The starting design is a nanobody that sits across a helix and a neighbouring strand of ribosomal protein S18 acetylase RimI from Roseobacteraceae. All structures and outcomes here are a model's predictions, untested by experiment.

Target: MQNMATTAHPVRIRRAERGDAPALLRMVAALAEHHGDIATLTPRALERDLFGPSACASALLALNGTDAVGYAVLSSSPRLHSGRRVMEVHHLFVDSAHRGTGVGRRLMAAAVVEARRQDCGELEVGTDAENARAQAIYGSLGFAPRSPRGPRFALSLPAAGTLPEGWI

Starting design: EVQLVESGGGVVQPGRSLRLSCAASGFTSSDYLMSWVRQAPGKGLEWIGDIFAPQFIFYNPSLKSLVTISRDDSTNTLYLQMNSLRAEDTAIYYCAKNNQDNLGLYDLWGKGTLVTVSS

The two are predicted to dock like this:
Amino acid sequence: MQNMATTAHPVRIRRAERGDAPALLRMVAALAEHHGDIATLTPRALERDLFGPSACASALLALNGTDAVGYAVLSSSPRLHSGRRVMEVHHLFVDSAHRGTGVGRRLMAAAVVEARRQDCGELEVGTDAENARAQAIYGSLGFAPRSPRGPRFALSLPAAGTLPEGWI
Amino acid sequence: EVQLVESGGGVVQPGRSLRLSCAASGFTSSDYLMSWVRQAPGKGLEWIGDIFAPQFIFYNPSLKSLVTISRDDSTNTLYLQMNSLRAEDTAIYYCAKNNQDNLGLYDLWGKGTLVTVSS
């Protein structure tokens, strides 16, 4: 019996833990900058949403040795009309030095494994319309594009506000 | 008992092809990310590729033109097809089950099968 489990692949994928928060904050900021945005994620929001008792998502972390080189954020929800669960990949990021080396595909493989573990019947991922490379990668993995549905509506909920007049 | 057993190794001439098998027992291999890994004499472990499902097969970029990974779910057996073998492909070839919480670490290994490529 050989103890070879720890060294075969240069990049490992595991669920992120609280100690990974600095790396996650850094990579979320890098992804936002790539899109011309500013990340407003705070350590408190990260703890609430990924690690606390009310967590609504989980993160997968790609590691090269001790260095975090990518992440994916996942959540699942019911599709009540079909009685099946759906997992969505909200974020998928690979550090620029590791793009084209298979890290993104391994993060997606880990998302598939997690979706199966949570008894999801479907895995969804989105990308920008101009991102032909990501679309080609997803197509090669068997993802099919989906048509947009009708308009979506939003109601802003101020932190200290009350429900809008007449909403009840 | 939970185990992986590789077979199909042997001595083969350069330029030839070889197909290795990995029989899994005690668990359903299609529930896990399964990997082929090799170790050349005096070298470290080299990841060859992974399979989770027919559309989720991933290869080491340096080897992708040489190898094809497949699985027969009815026999719970993985395969590694290797083509155009060269002397540098001499190695012990393993199949391994990834730890589901830490992909890239393997929590079950076969004993390996030796492939020797020589004239």

Numbering is sequential along each chain, without an antibody scheme. The binder's CDR2 lies on the target helix around A109, V112 and V113, CDR3 reaches the strand at I13, and the framework meets the target's N-terminal stretch. Binder D31, D50 and D101 form salt bridges with target R116, R106 and R117, respectively. Below, edited positions belong to the binder, and the residues they touch to the target.

Problem: What follows from D to Y at position 101 and Y to L at position 106? D101 pairs with R117, and Y106 rests on A8.

Solution: The pair is predicted to strengthen binding and becomes the running best. Y101 packs against R117, L106 has no steady partner, and binder Q100 leaves V113. A ring may suit arginine's long, flat-tipped side chain, though neither edit is tested alone.

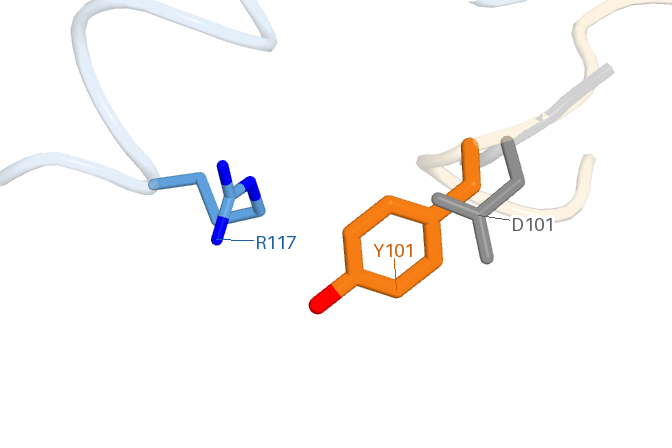
D to Y at position 101 beside target R117, with the old side chain gray, the new orange and the target blue. Only one of the repeated predictions is pictured each time, with dashes for its possible hydrogen bonds; the text follows the consensus of the predictions, so the two can differ.

Problem: How about A to S at position 53 and N to D at position 102? A53 has no steady contact; N102 hydrogen-bonds to R12 and leans on R14.

Solution: The edits are predicted to be neutral and are not kept. S53 stays free, while D102 keeps R14 and forms a salt bridge with R12, perhaps worth no more than the bond it replaces.

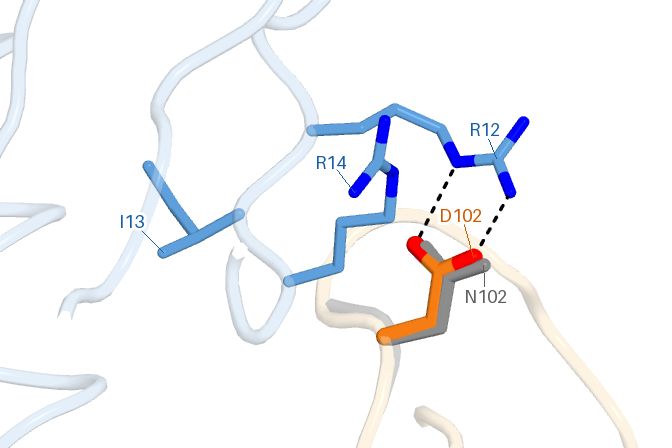
N to D at position 102, with target R12, I13 and R14.

Problem: What if we combine D to T at position 50 with Y to K at position 101? D50 pairs with R106, and Y101 lies against R117.

Solution: This design is far less likely to bind, by the model, which cannot place it reliably. Removing an acid and adding a base probably suits these arginines poorly.

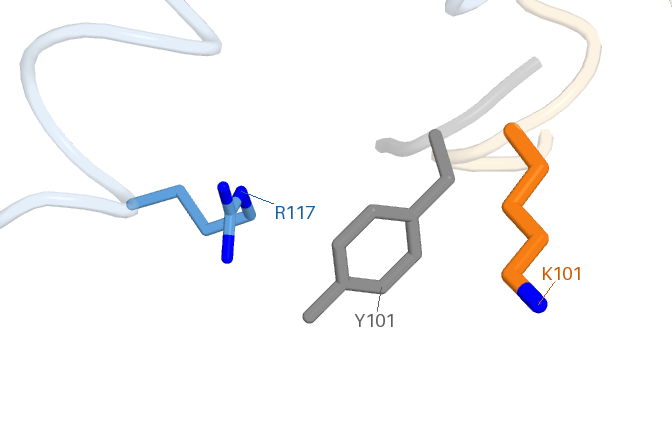
Y to K at position 101, beside target R117.

Problem: How do F to N at position 58 and N to Y at position 102 fare? F58 covers R105, R106 and A109; N102 meets R12 and R14.

Solution: They are predicted to weaken binding greatly. No dependable complex emerges; lost ring packing or crowding at the strand could be responsible.

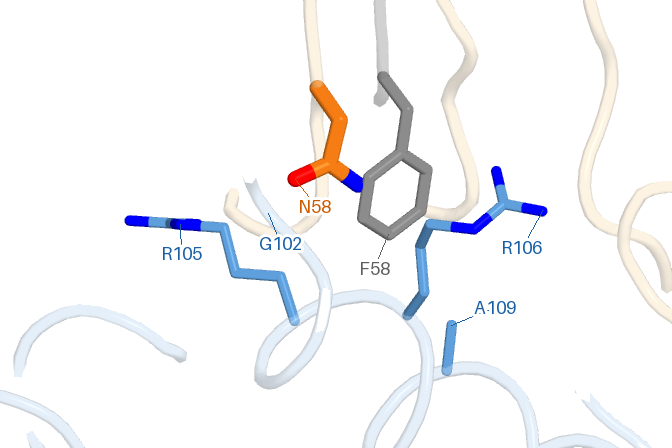
F to N at position 58, with target R105, R106 and A109.

Problem: What about F to W at position 52 and L to Y at position 103? F52 touches V112 and V113. L103 packs against I13 and A110 and pairs its backbone with I13's.

Solution: The design is predicted to bind far worse, and its placement is uncertain. Either larger side chain may overfill a snug site.

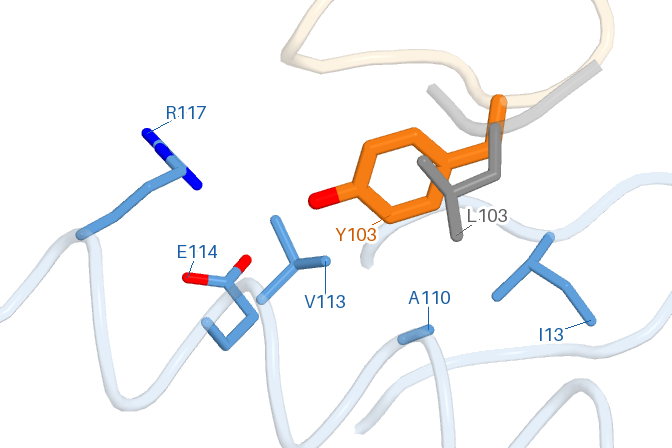
L to Y at position 103, with target I13, A110 and V113.

Problem: And F to W at position 52 with F to L at position 56? F52 sits on the two valines; F56 spans M108, A109, V112 and L141.

Solution: This pairing is predicted to be strongly deleterious, with no trustworthy structure. Tryptophan is now a shared suspect, but leucine may also cover too little of F56's hydrophobic patch.

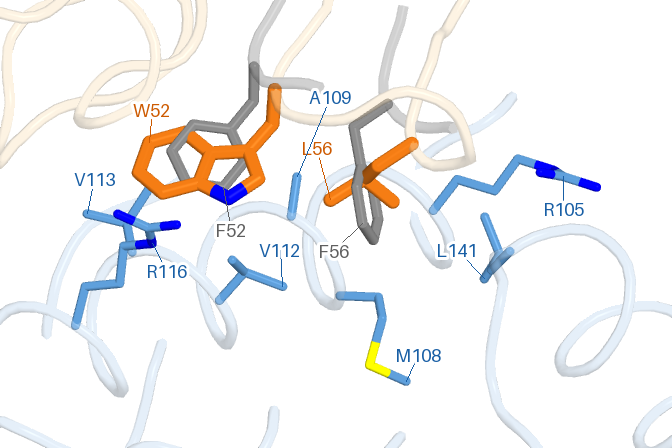
F to W at position 52 and F to L at position 56, with target V112, V113 and L141.

Problem: What comes of F to R at position 58 and L to W at position 103? F58 lies over R105, R106 and A109, and L103 against I13 and A110.

Solution: By the model, binding becomes much less likely, and the complex is unresolved. Charge repulsion at 58 and excess bulk at 103 are both plausible.

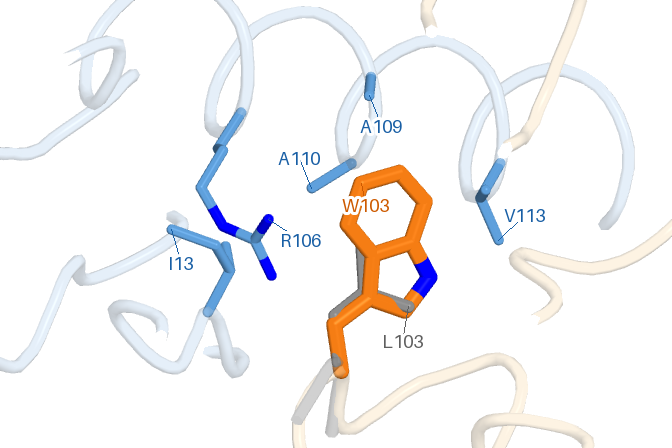
L to W at position 103, overlaid on the earlier pose, with target I13 and A110.

Problem: How would Q to V at position 100 and G to W at position 104 do? Q100 leans on R117, and G104 grazes R12.

Solution: Much weaker binding is predicted, without a settled orientation. The loop may need glycine's small size or flexibility, though valine could contribute.

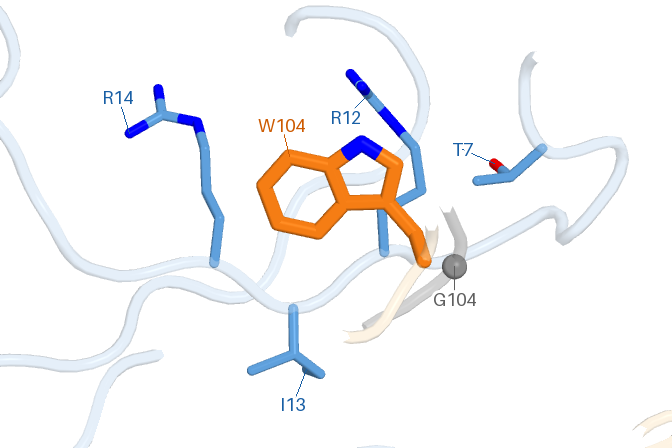
G to W at position 104, with target T7, R12 and I13.

Problem: What happens with Q to E at position 55 and Y to D at position 101? Q55 touches L141 and bonds through its backbone to R105; Y101 rests on R117.

Solution: The design is predicted to bind much worse. E55 meets G142 and D101 regains its salt bridge, but binder D31, F56 and F58 lose R116, A109 and R106, respectively. A looser fit along the helix seems to outweigh the added charge pair.

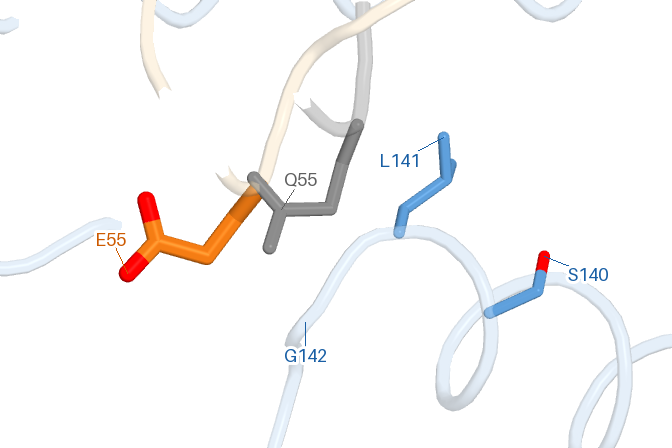
Q to E at position 55, with target S140, L141 and G142.

Problem: What about S to F at position 29 and D to Y at position 31? S29 has no steady partner, and D31 pairs with R116.

Solution: These edits are predicted to be beneficial, and both join the running best. Y31 packs against R116, while F29 makes no lasting contact. Another ring on an arginine is the likelier cause, but an indirect effect of F29 remains possible.

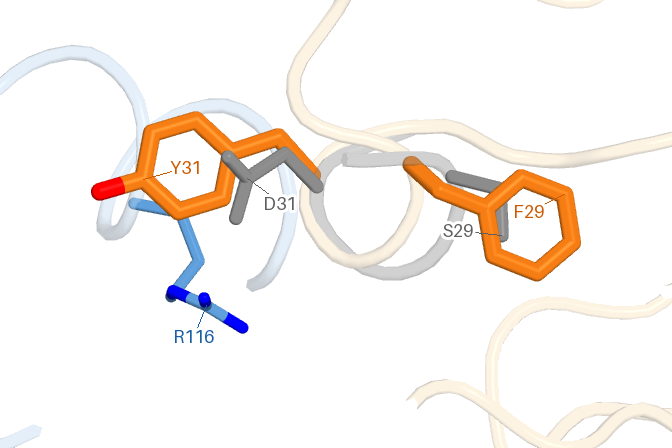
D to Y at position 31 and S to F at position 29, with target R116.

Problem: Where do S to F at position 30 and G to Y at position 104 lead? S30 brushes R116; G104 skims T6 through H9, R12 and R106.

Solution: They are predicted to weaken binding sharply. F30 gains packing and a backbone hydrogen bond with R116, which binder F52 also reaches. Y104 contacts H9, R12 and I13 and bonds to R106. However, binder L105 and L106 lose T6, suggesting that the new contacts come at the cost of disturbing CDR3.

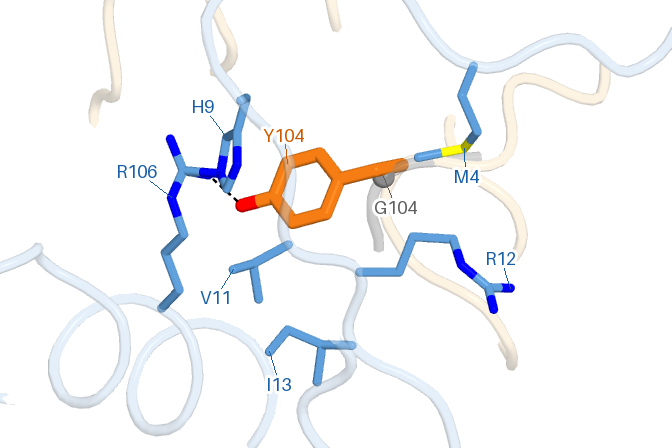
G to Y at position 104, with target H9, R12, I13 and R106.

Problem: What of F to W at position 52 with G to L at position 104? F52 contacts V112 and V113; G104 lightly touches the N-terminal stretch and R106.

Solution: The model finds this design far less likely to bind and offers no reliable arrangement. Either position may lack room.

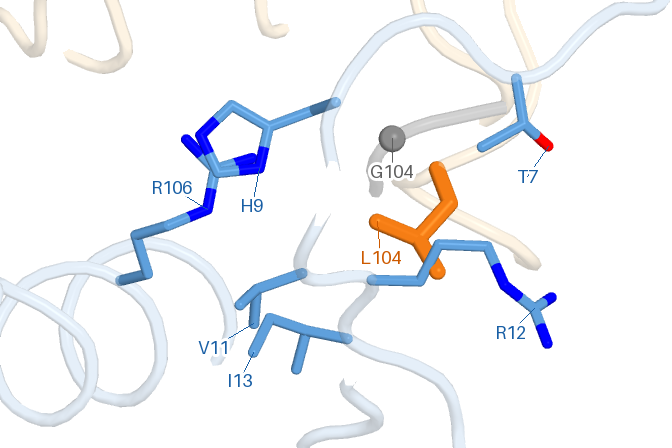
G to L at position 104, overlaid on the earlier pose, with target H9, R12 and R106.

Problem: How about G to A at position 104 and D to I at position 107? G104 has those same light contacts, and D107 grazes N3 and A5.

Solution: Far worse binding is predicted, with no convincing placement. Since alanine is small, glycine's backbone freedom may be what matters, although losing D107 could also explain it.

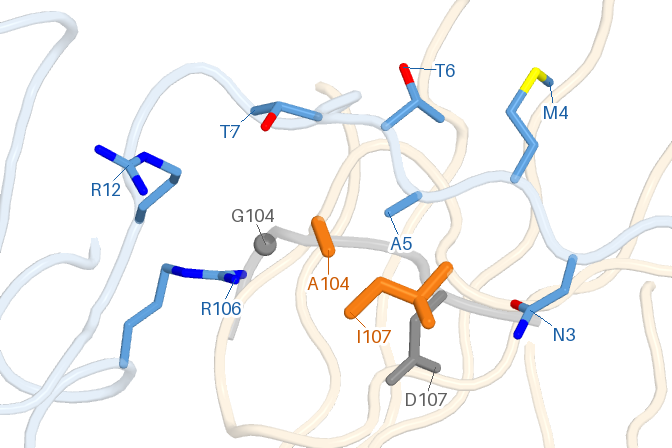
G to A at position 104 and D to I at position 107, overlaid on the earlier pose, with target N3, A5 and R12.

Problem: What do Y to F at position 31 and D to F at position 107 bring? Y31 lies against R116, and D107 skims N3 and A5.

Solution: The pair is predicted to be deleterious. F31 keeps R116, F107 brushes Q2, and the framework gains target P10 and M4. Binder L105 and L106 lose their hold on the N-terminal stretch, a possible cost.

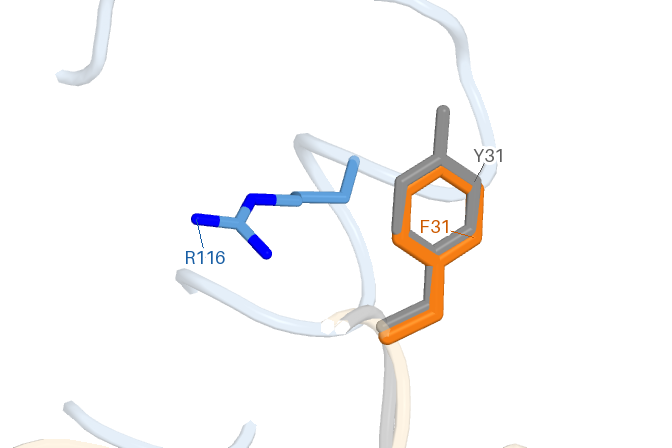
Y to F at position 31, beside target R116.

Problem: And L to V at position 105 with D to F at position 107? L105 packs against A5 and T6, while D107 lies near N3 and A5.

Solution: This design is predicted to bind much worse. Both new residues make only glancing contacts, although binder W109 gains a backbone bond with Q2. Valine may be too short, or the loop may prefer a polar residue at 107.

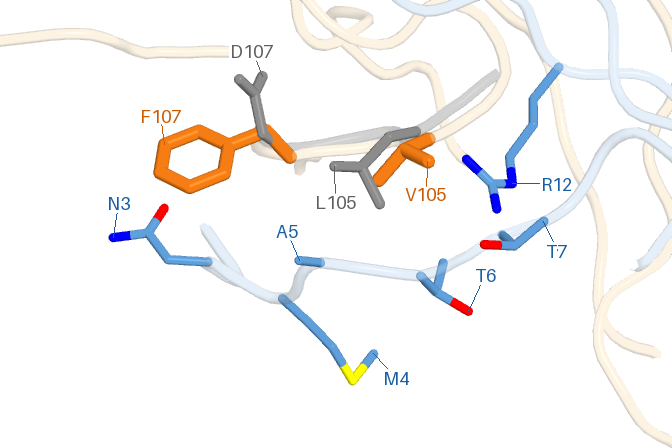
L to V at position 105 and D to F at position 107, with target N3 through T7.

Problem: What follows from F to Q at position 58 and Q to I at position 100? F58 covers R105, R106 and A109; Q100 touches R117.

Solution: Binding is predicted to weaken. Q58 hydrogen-bonds to R106 and the backbone of G102, I100 only grazes V113, and binder Y31 and W109 lose R116 and T6. The new bonds apparently do not repay the lost packing.

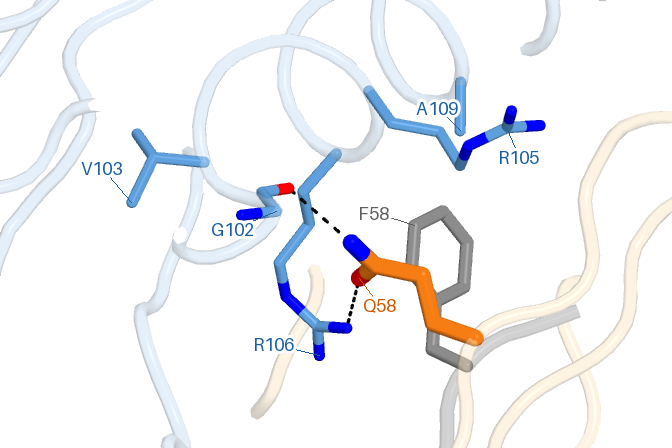
F to Q at position 58, with target G102, R105, R106 and A109.

Problem: What does F to L at position 52 do? F52 rests on V112 and V113.

Solution: It is predicted to strengthen binding greatly and joins the running best. The binder shifts, and L52 reaches A109 as well as both valines. Binder W47 gains P10 and Q55 bonds to the backbone of L141, while L105 and L106 release the N-terminal stretch, so those contacts appear dispensable. The smaller side chain probably lets CDR2 settle more snugly on the helix.

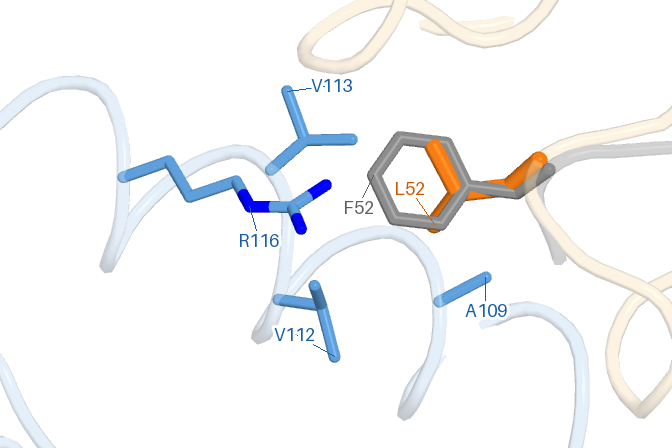
F to L at position 52, with target A109, V112 and V113.

This design is the best overall. It carries F29, Y31, L52, Y101 and L106, has a confidently modelled interface, and is predicted to bind far better than the start.

Final design: EVQLVESGGGVVQPGRSLRLSCAASGFTFSYYLMSWVRQAPGKGLEWIGDILAPQFIFYNPSLKSLVTISRDDSTNTLYLQMNSLRAEDTAIYYCAKNNQYNLGLLDLWGKGTLVTVSS

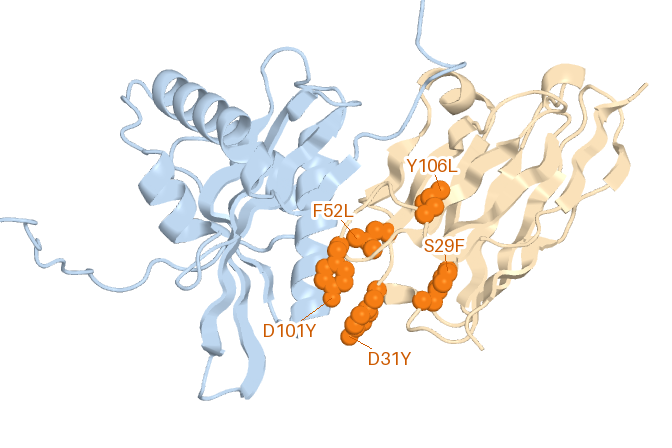
The final complex, with the target pale blue, the binder pale orange and side chains that differ from the start as orange spheres.

The predictions favor a well-fitted hydrophobic CDR2 on the target helix: leucine at 52, the only edit tested alone, with phenylalanines at 56 and 58. Against target R116 and R117, they favor designs with tyrosines at 31 and 101, while binder D50 keeps its salt bridge with R106 and Q100 packs against V113 and R117. At the strand, they favor asparagine or aspartate at 102 and leucine at 103, its backbone paired with target I13. On the less certain evidence of paired edits, they disfavor tryptophan at 52, large rings at 103, replacing G104, hydrophobic residues at 107, and positive charge facing the target's arginines.